Mutating a minibinder against a NifU family protein

The target was a NifU family protein from an Actinomycetes bacterium.

Target sequence: MDISDTAQTLVRQFDQMVKRDGGSLSLLGADGEVIRVGYKPGVDPTCDEGSCILPHLELQQLMAETLARRAKNVRVVVELVS

Starting binder: SEELREFAAELLVNNHAFFREPGRPYARRFVRRNFGSALEEFLRELIASEEATPEQRAAWEALAQ

The two are predicted to dock like this:
């Protein structure tokens, strides 16, 4: 129960963040130990080369740090989706 | 939106390492889009905080450049 609410909130917040650059997040699943997140990175043609797309591993690290403040013993895995 | 600004503020305070490295232009762009012209003032408040650790201060100072 707590992990499902936590997972939904986490994904909503980061989805709002990446949406500003045309990206999206989706919750792929959550159990008592792992939250799985699908990430479709944005494409912004006005964006500077090499720096404007949040790499999925950096997003994973940021989400993991945020999750650690909200739940114990739960991991997040971010997967690229098309 | 106000919710997105609050989330950005949470990240600045609690995930300062995300912003520390010069090669994190995404973080700078995200913050600028959410704070706009208030960015410098907000960063000065954070940097001046007595509760700021040296690591936090270094990260926010780098972002303010």

All structures and mutation effects described here were inferred from computed predictions, and none was measured.

The first round made F7Y in helix 1 of the binder, where F7 rested against target Q13 and F14. It was predicted to be very harmful, and the starting design remained the parent. The variant could not be placed reliably, perhaps because the added hydroxyl suited this partly nonpolar site poorly.

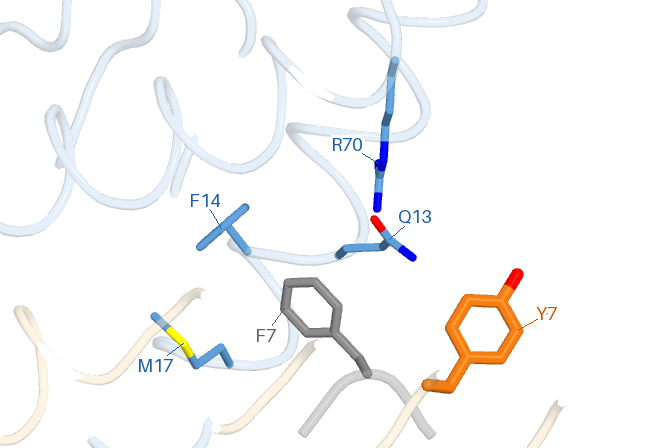
F7Y laid onto the parent's pose, with the old side chain gray, the new one orange, and target Q13, F14, M17 and R70 blue. Each close-up shows one of several predicted models, with close polar atoms joined by dashes; a bond that most other predictions lack is treated as absent in the text.

Round 2, E3R, reversed the charge of a helix 1 residue that grazed target R12 and Q16. Affinity was expected to fall. No dependable pose emerged, but repulsion from target R12 was a plausible cause.

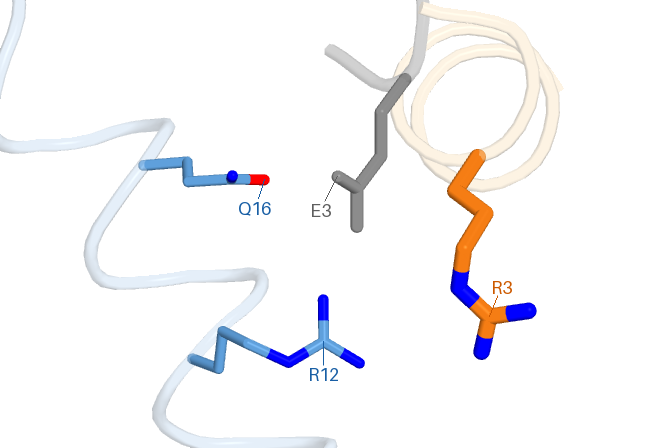
E3R beside target R12 and Q16.

In round 3, L4Q replaced a helix 1 leucine lying against target Q16 and R20. The mutation was predicted to be harmless, though it was not kept. Glutamine retained the Q16 contact and lost R20, suggesting that the latter contributed little.

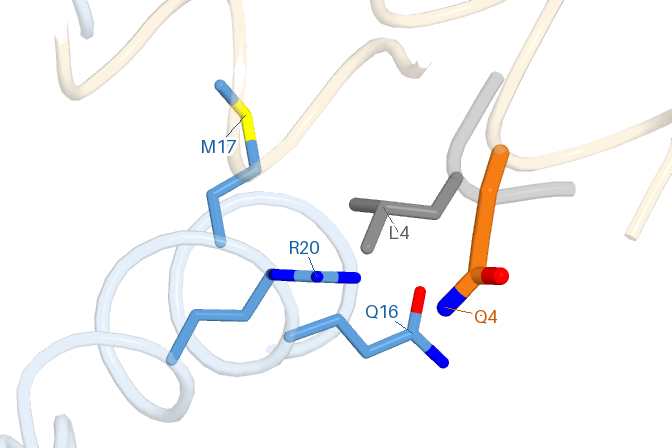
L4Q with target Q16, M17 and R20.

Round 4 combined L4G/R29E/R33N. Besides that leucine, it replaced two helix 2 arginines, each salt-bridged to target D21 and D44; R33 also hydrogen-bonded to the backbone of target R20. The variant was inferior by the score, and its placement was uncertain. Losing both positive charges opposite an acidic patch probably hurt, although glycine could also have weakened helix 1.

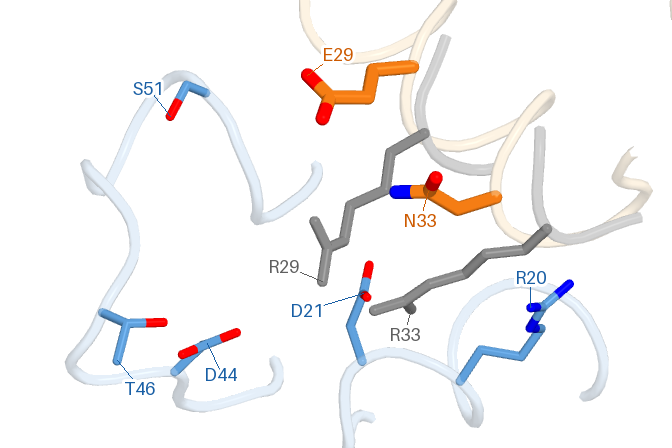
R29E and R33N near target R20, D21 and D44.

Round 5 tried F19L/Y26R/F35L. Binder Y26, in helix 2, hydrogen-bonded to target D21 and leaned on D21 and L54, while neither phenylalanine had a steady partner. The set was expected to enhance affinity and became the parent. Binder R26 now met target P55, L35 reached target M17, and L19 brushed target L62, although binder R29 lost its bridge to D21. Arginine may have suited the acidic surroundings, but its share was not isolated.

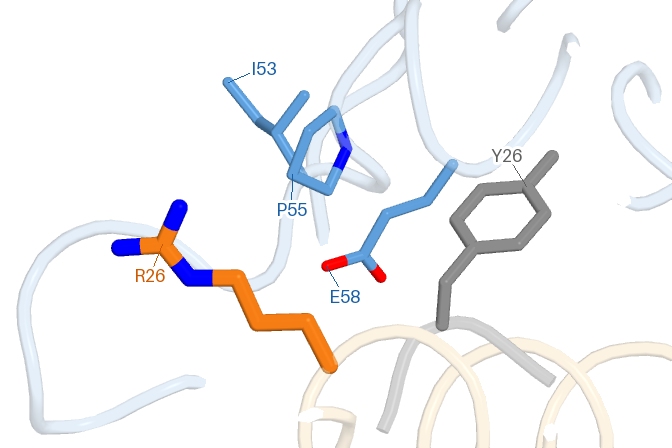
Y26R near target I53, P55 and E58, with the old binder laid onto the new pose.

In round 6, R24P altered a binder loop residue that formed a salt bridge with target E58. A large loss of affinity was predicted, and the model found no convincing complex. Proline could not supply the charge and may also have distorted the loop.

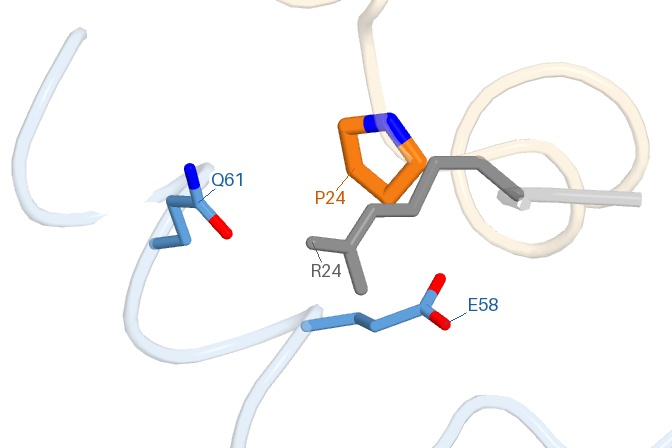
R24P with target E58 and Q61.

Round 7, A27R, enlarged a helix 2 residue in light contact with target L54 and E58. It was predicted to be harmful. The arginine did form a salt bridge with E58, but binder N15 exchanged its hydrogen bond to the target L62 backbone for one to T66. Accommodating the long side chain may have cost more than the bridge returned.

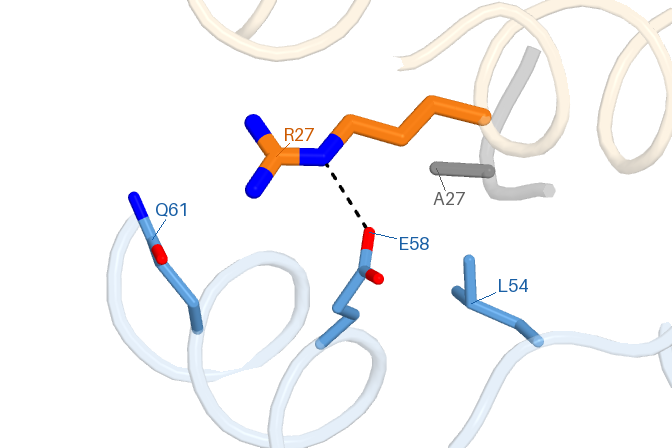
A27R facing target L54, E58 and Q61.

Round 8 restored a helix 2 phenylalanine with L35F, where leucine touched target M17. The score was essentially unchanged, and leucine stayed. Phenylalanine reached M17 too, so the gain in round 5 probably came from position 19, position 26 or both.

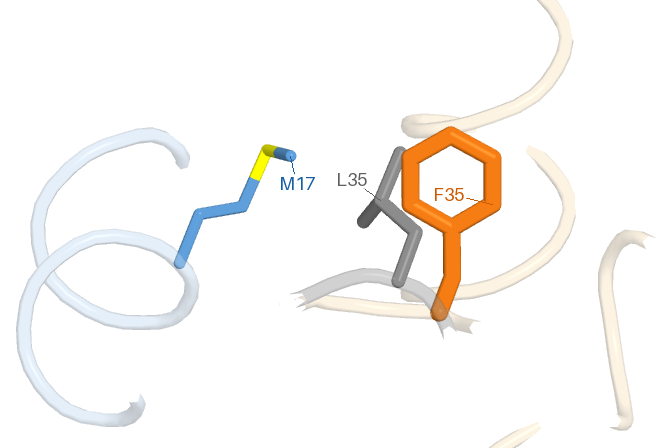
L35F against target M17.

In round 9, R26E reversed the charge of the binder residue resting on target P55. This was expected to reduce affinity sharply. The pose was unreliable, but repulsion from nearby target E58 would explain why glutamate fared worse than the earlier arginine.

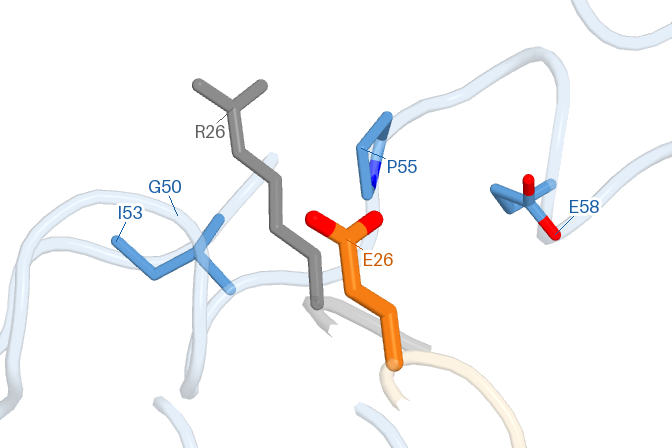
R26E near target I53, P55 and E58.

Round 10 made A27F/F30M/N34H along helix 2. A27 skimmed target L54 and E58, F30 lay against target M17, V18 and L54, and N34 contacted target M17 and R20. The combination was far inferior by the score. With no trustworthy pose, the contacts could not apportion the loss.

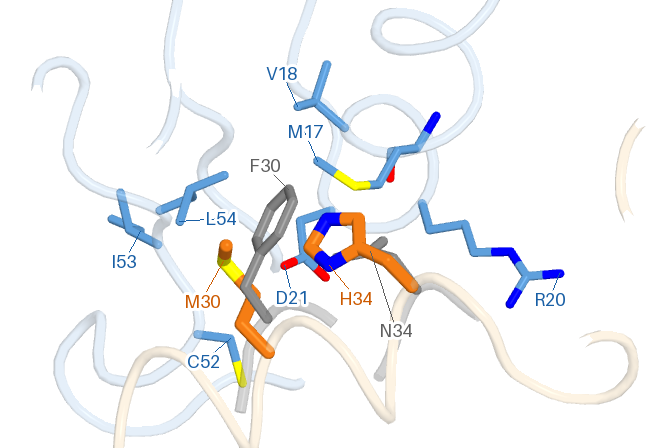
F30M and N34H among target M17, V18, R20 and L54.

Round 11 made F30M alone, removing the ring from the same hydrophobic patch. It too was predicted to be very harmful and gave no reliable complex, so this mutation could have accounted for the preceding result. Flexible methionine may have filled the space without matching the ring's fit.

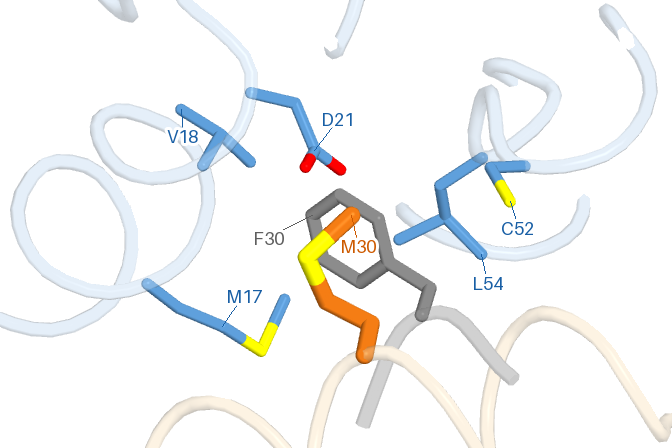
F30M with target M17, V18 and L54.

Round 12 introduced L11I/L19Y/N34R. In helix 1, L11 touched target F14 and M17, and L19 just reached target L62; N34 had a backbone hydrogen bond to target R20. Affinity was expected to drop steeply. No clear binding arrangement emerged. Branching close to the helix backbone or crowding by the larger residues might have been responsible.

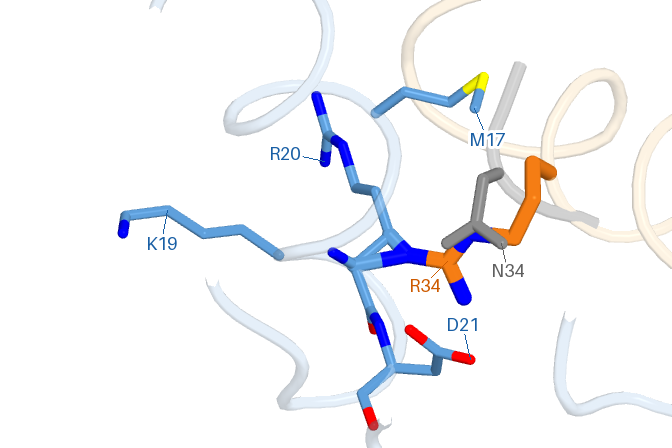
N34R near target M17, R20 and D21.

In round 13, A38E changed a binder loop alanine with no steady target contact. The mutation was predicted to be helpful and was carried forward. Glutamate formed a salt bridge with target R20, which probably outweighed the loss of a hydrogen bond between binder N14 and target R69.

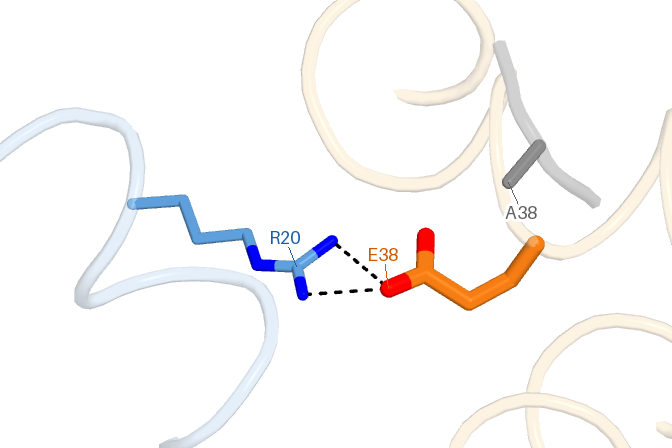
A38E and target R20, with the old binder laid onto the new pose.

Round 14 tested F7W/R26Y/E38S. F7 adjoined target Q13 and F14, R26 lay on target S51 and P55, and E38 paired with target R20. By the score the variant was much inferior, and its pose was doubtful. Serine could not keep the salt bridge and tryptophan may have been too bulky, but the three effects were not separated.

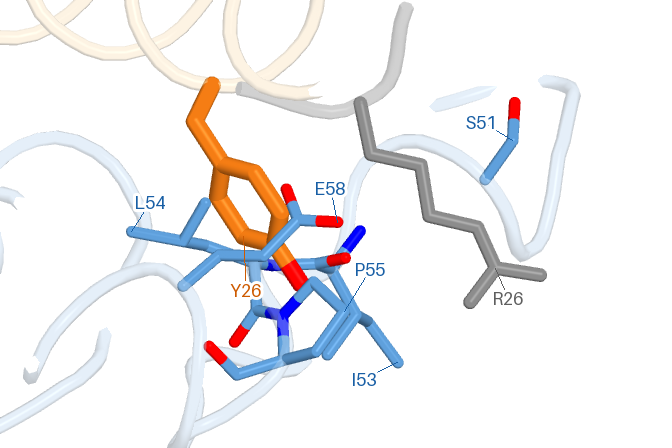
R26Y laid onto the parent's pose, near target S51, P55 and E58.

Round 15 enlarged three helix 1 residues with F7Y/L11F/N15Q. F7 and L11 shared target F14, while N15 touched target L62 and E65 and hydrogen-bonded to the L62 backbone. The set was expected to reduce affinity greatly. Y7 left F14 and contacted target T9, L10, Q13, T66 and R70, while F11 and Q15 both reached T66. Binder R24 and A27 lost their bonds to target E58, suggesting that the added bulk had shifted the binder.

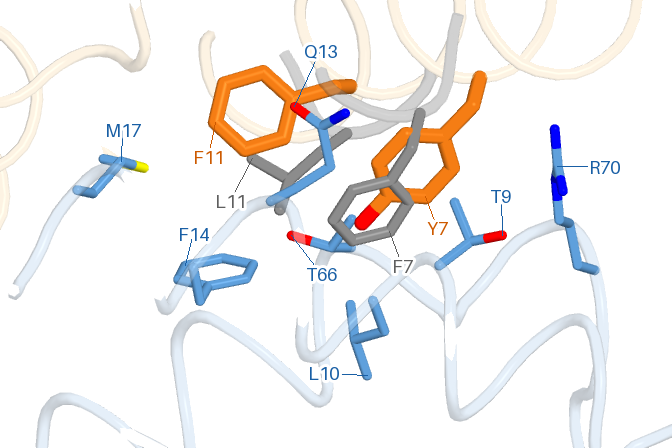
F7Y and L11F near target Q13, F14, T66 and R70, with the old binder laid onto the new pose.

Round 16 brought N14D/F30A/A62L. Binder N14, in helix 1, lightly touched target E65, T66 and R69; F30 covered target M17, V18, D21 and L54; and A62, in helix 4, had no steady partner. The variant was superior by the score and became the parent. D14 formed a salt bridge with target R69, A30 still met M17 and L54, and binder R26 gained contacts with target C52 and I53. The new leucine remained off the interface. The charge pair may have helped, and alanine, unlike methionine, may have let helix 2 settle closer, but neither was tested alone.

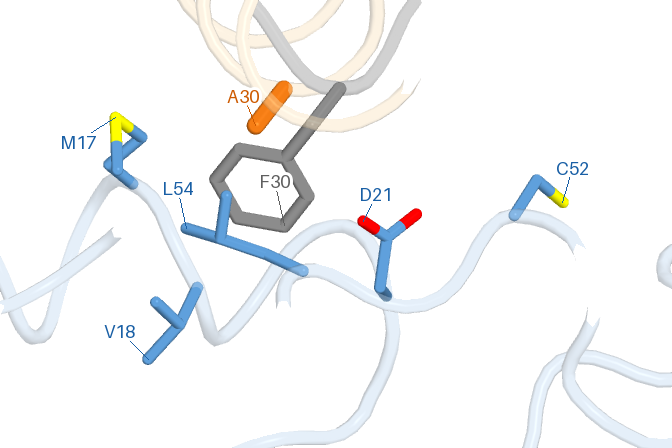
F30A with target M17, V18, D21 and L54.

In round 17, E6R reversed a helix 1 charge that made no steady target contact. The prediction was that it would be very harmful. Arginine found no partner either, and the small contact changes elsewhere did not explain so large a loss.

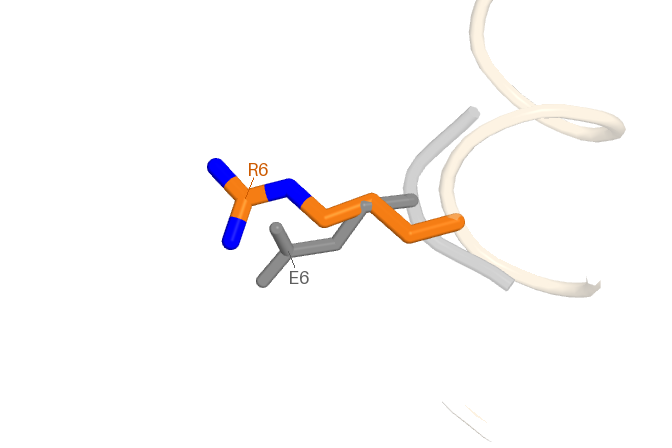
E6R, with no target residue close enough to draw.

Round 18, L39A, trimmed a helix 3 leucine that also lacked a steady target contact. It was expected to enhance affinity and was kept. Alanine did not engage the target, but binder V31 now touched target L62, so the benefit may have come indirectly, through repacking of the binder's helices.

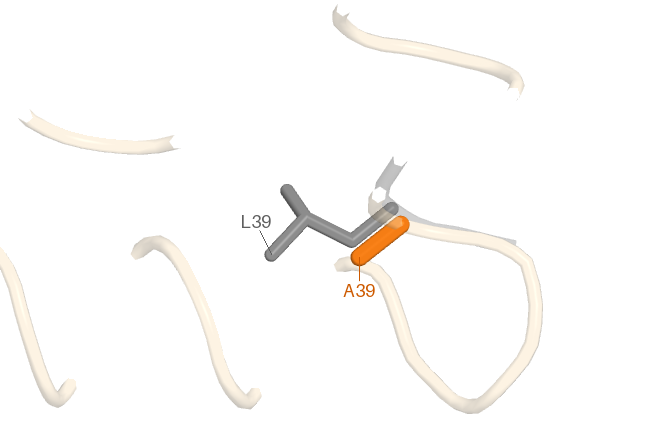
L39A, with no target residue within drawing range.

Round 19 made R29K in helix 2. The arginine bridged target D21 and D44, lay against target C52 and hydrogen-bonded to its backbone. Lysine was predicted to be harmful and was not adopted. Despite its equal charge, it kept only the packing against C52, probably because it lacked the reach and the multiple hydrogen-bonding groups of arginine.

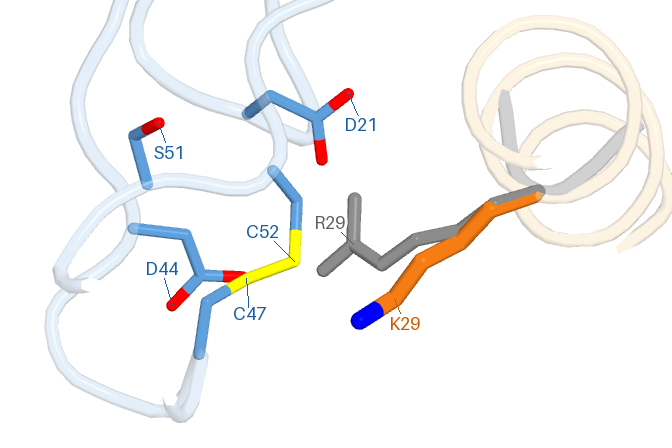
R29K near target D21, D44 and C52.

The best design came from round 18. It carried N14D/F19L/Y26R/F30A/F35L/A38E/L39A/A62L, had a confidently predicted interface, and was far superior to the start by the score.

Final binder: SEELREFAAELLVDNHAFLREPGRPRARRAVRRNLGSEAEEFLRELIASEEATPEQRAAWELLAQ

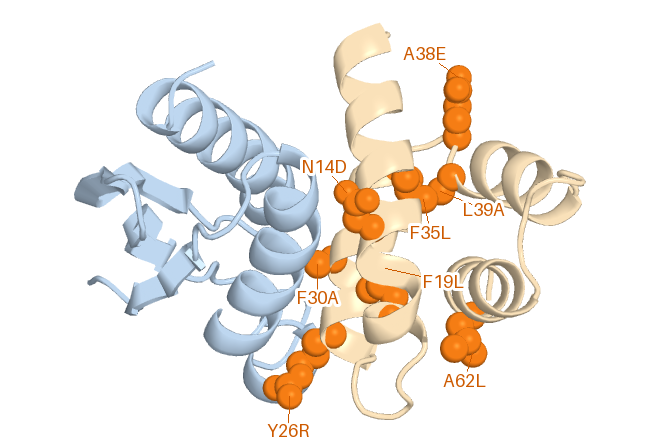
The final complex, with the target pale blue, the binder pale orange and the mutated side chains as orange spheres.

The predictions favored a hydrophobic center bordered by complementary charges. In the center, binder F7 and L11 covered target F14, binder F18, L19 and V31 gathered around target L62, and binder N15 hydrogen-bonded to target L62 and T66. Acidic binder residues at 10, 14 and 38 suited target R70, R69 and R20, respectively, although the last bridge was not among the final model's main contacts. Binder arginines served the acidic sites, with R24 facing target E58, and R29 and R33 facing target D21 and D44. Binder R26 lay along the target loop at I53 and P55.

Binder positions 4 and 35 tolerated the single substitutions tried, and position 30 accepted phenylalanine or, alongside other mutations, alanine. The predictions argued against tyrosine at 7, added bulk along the contact face of helix 1, arginine at 3, 6 or 27, proline at 24, glutamate at 26, methionine at 30, and even the conservative lysine at 29.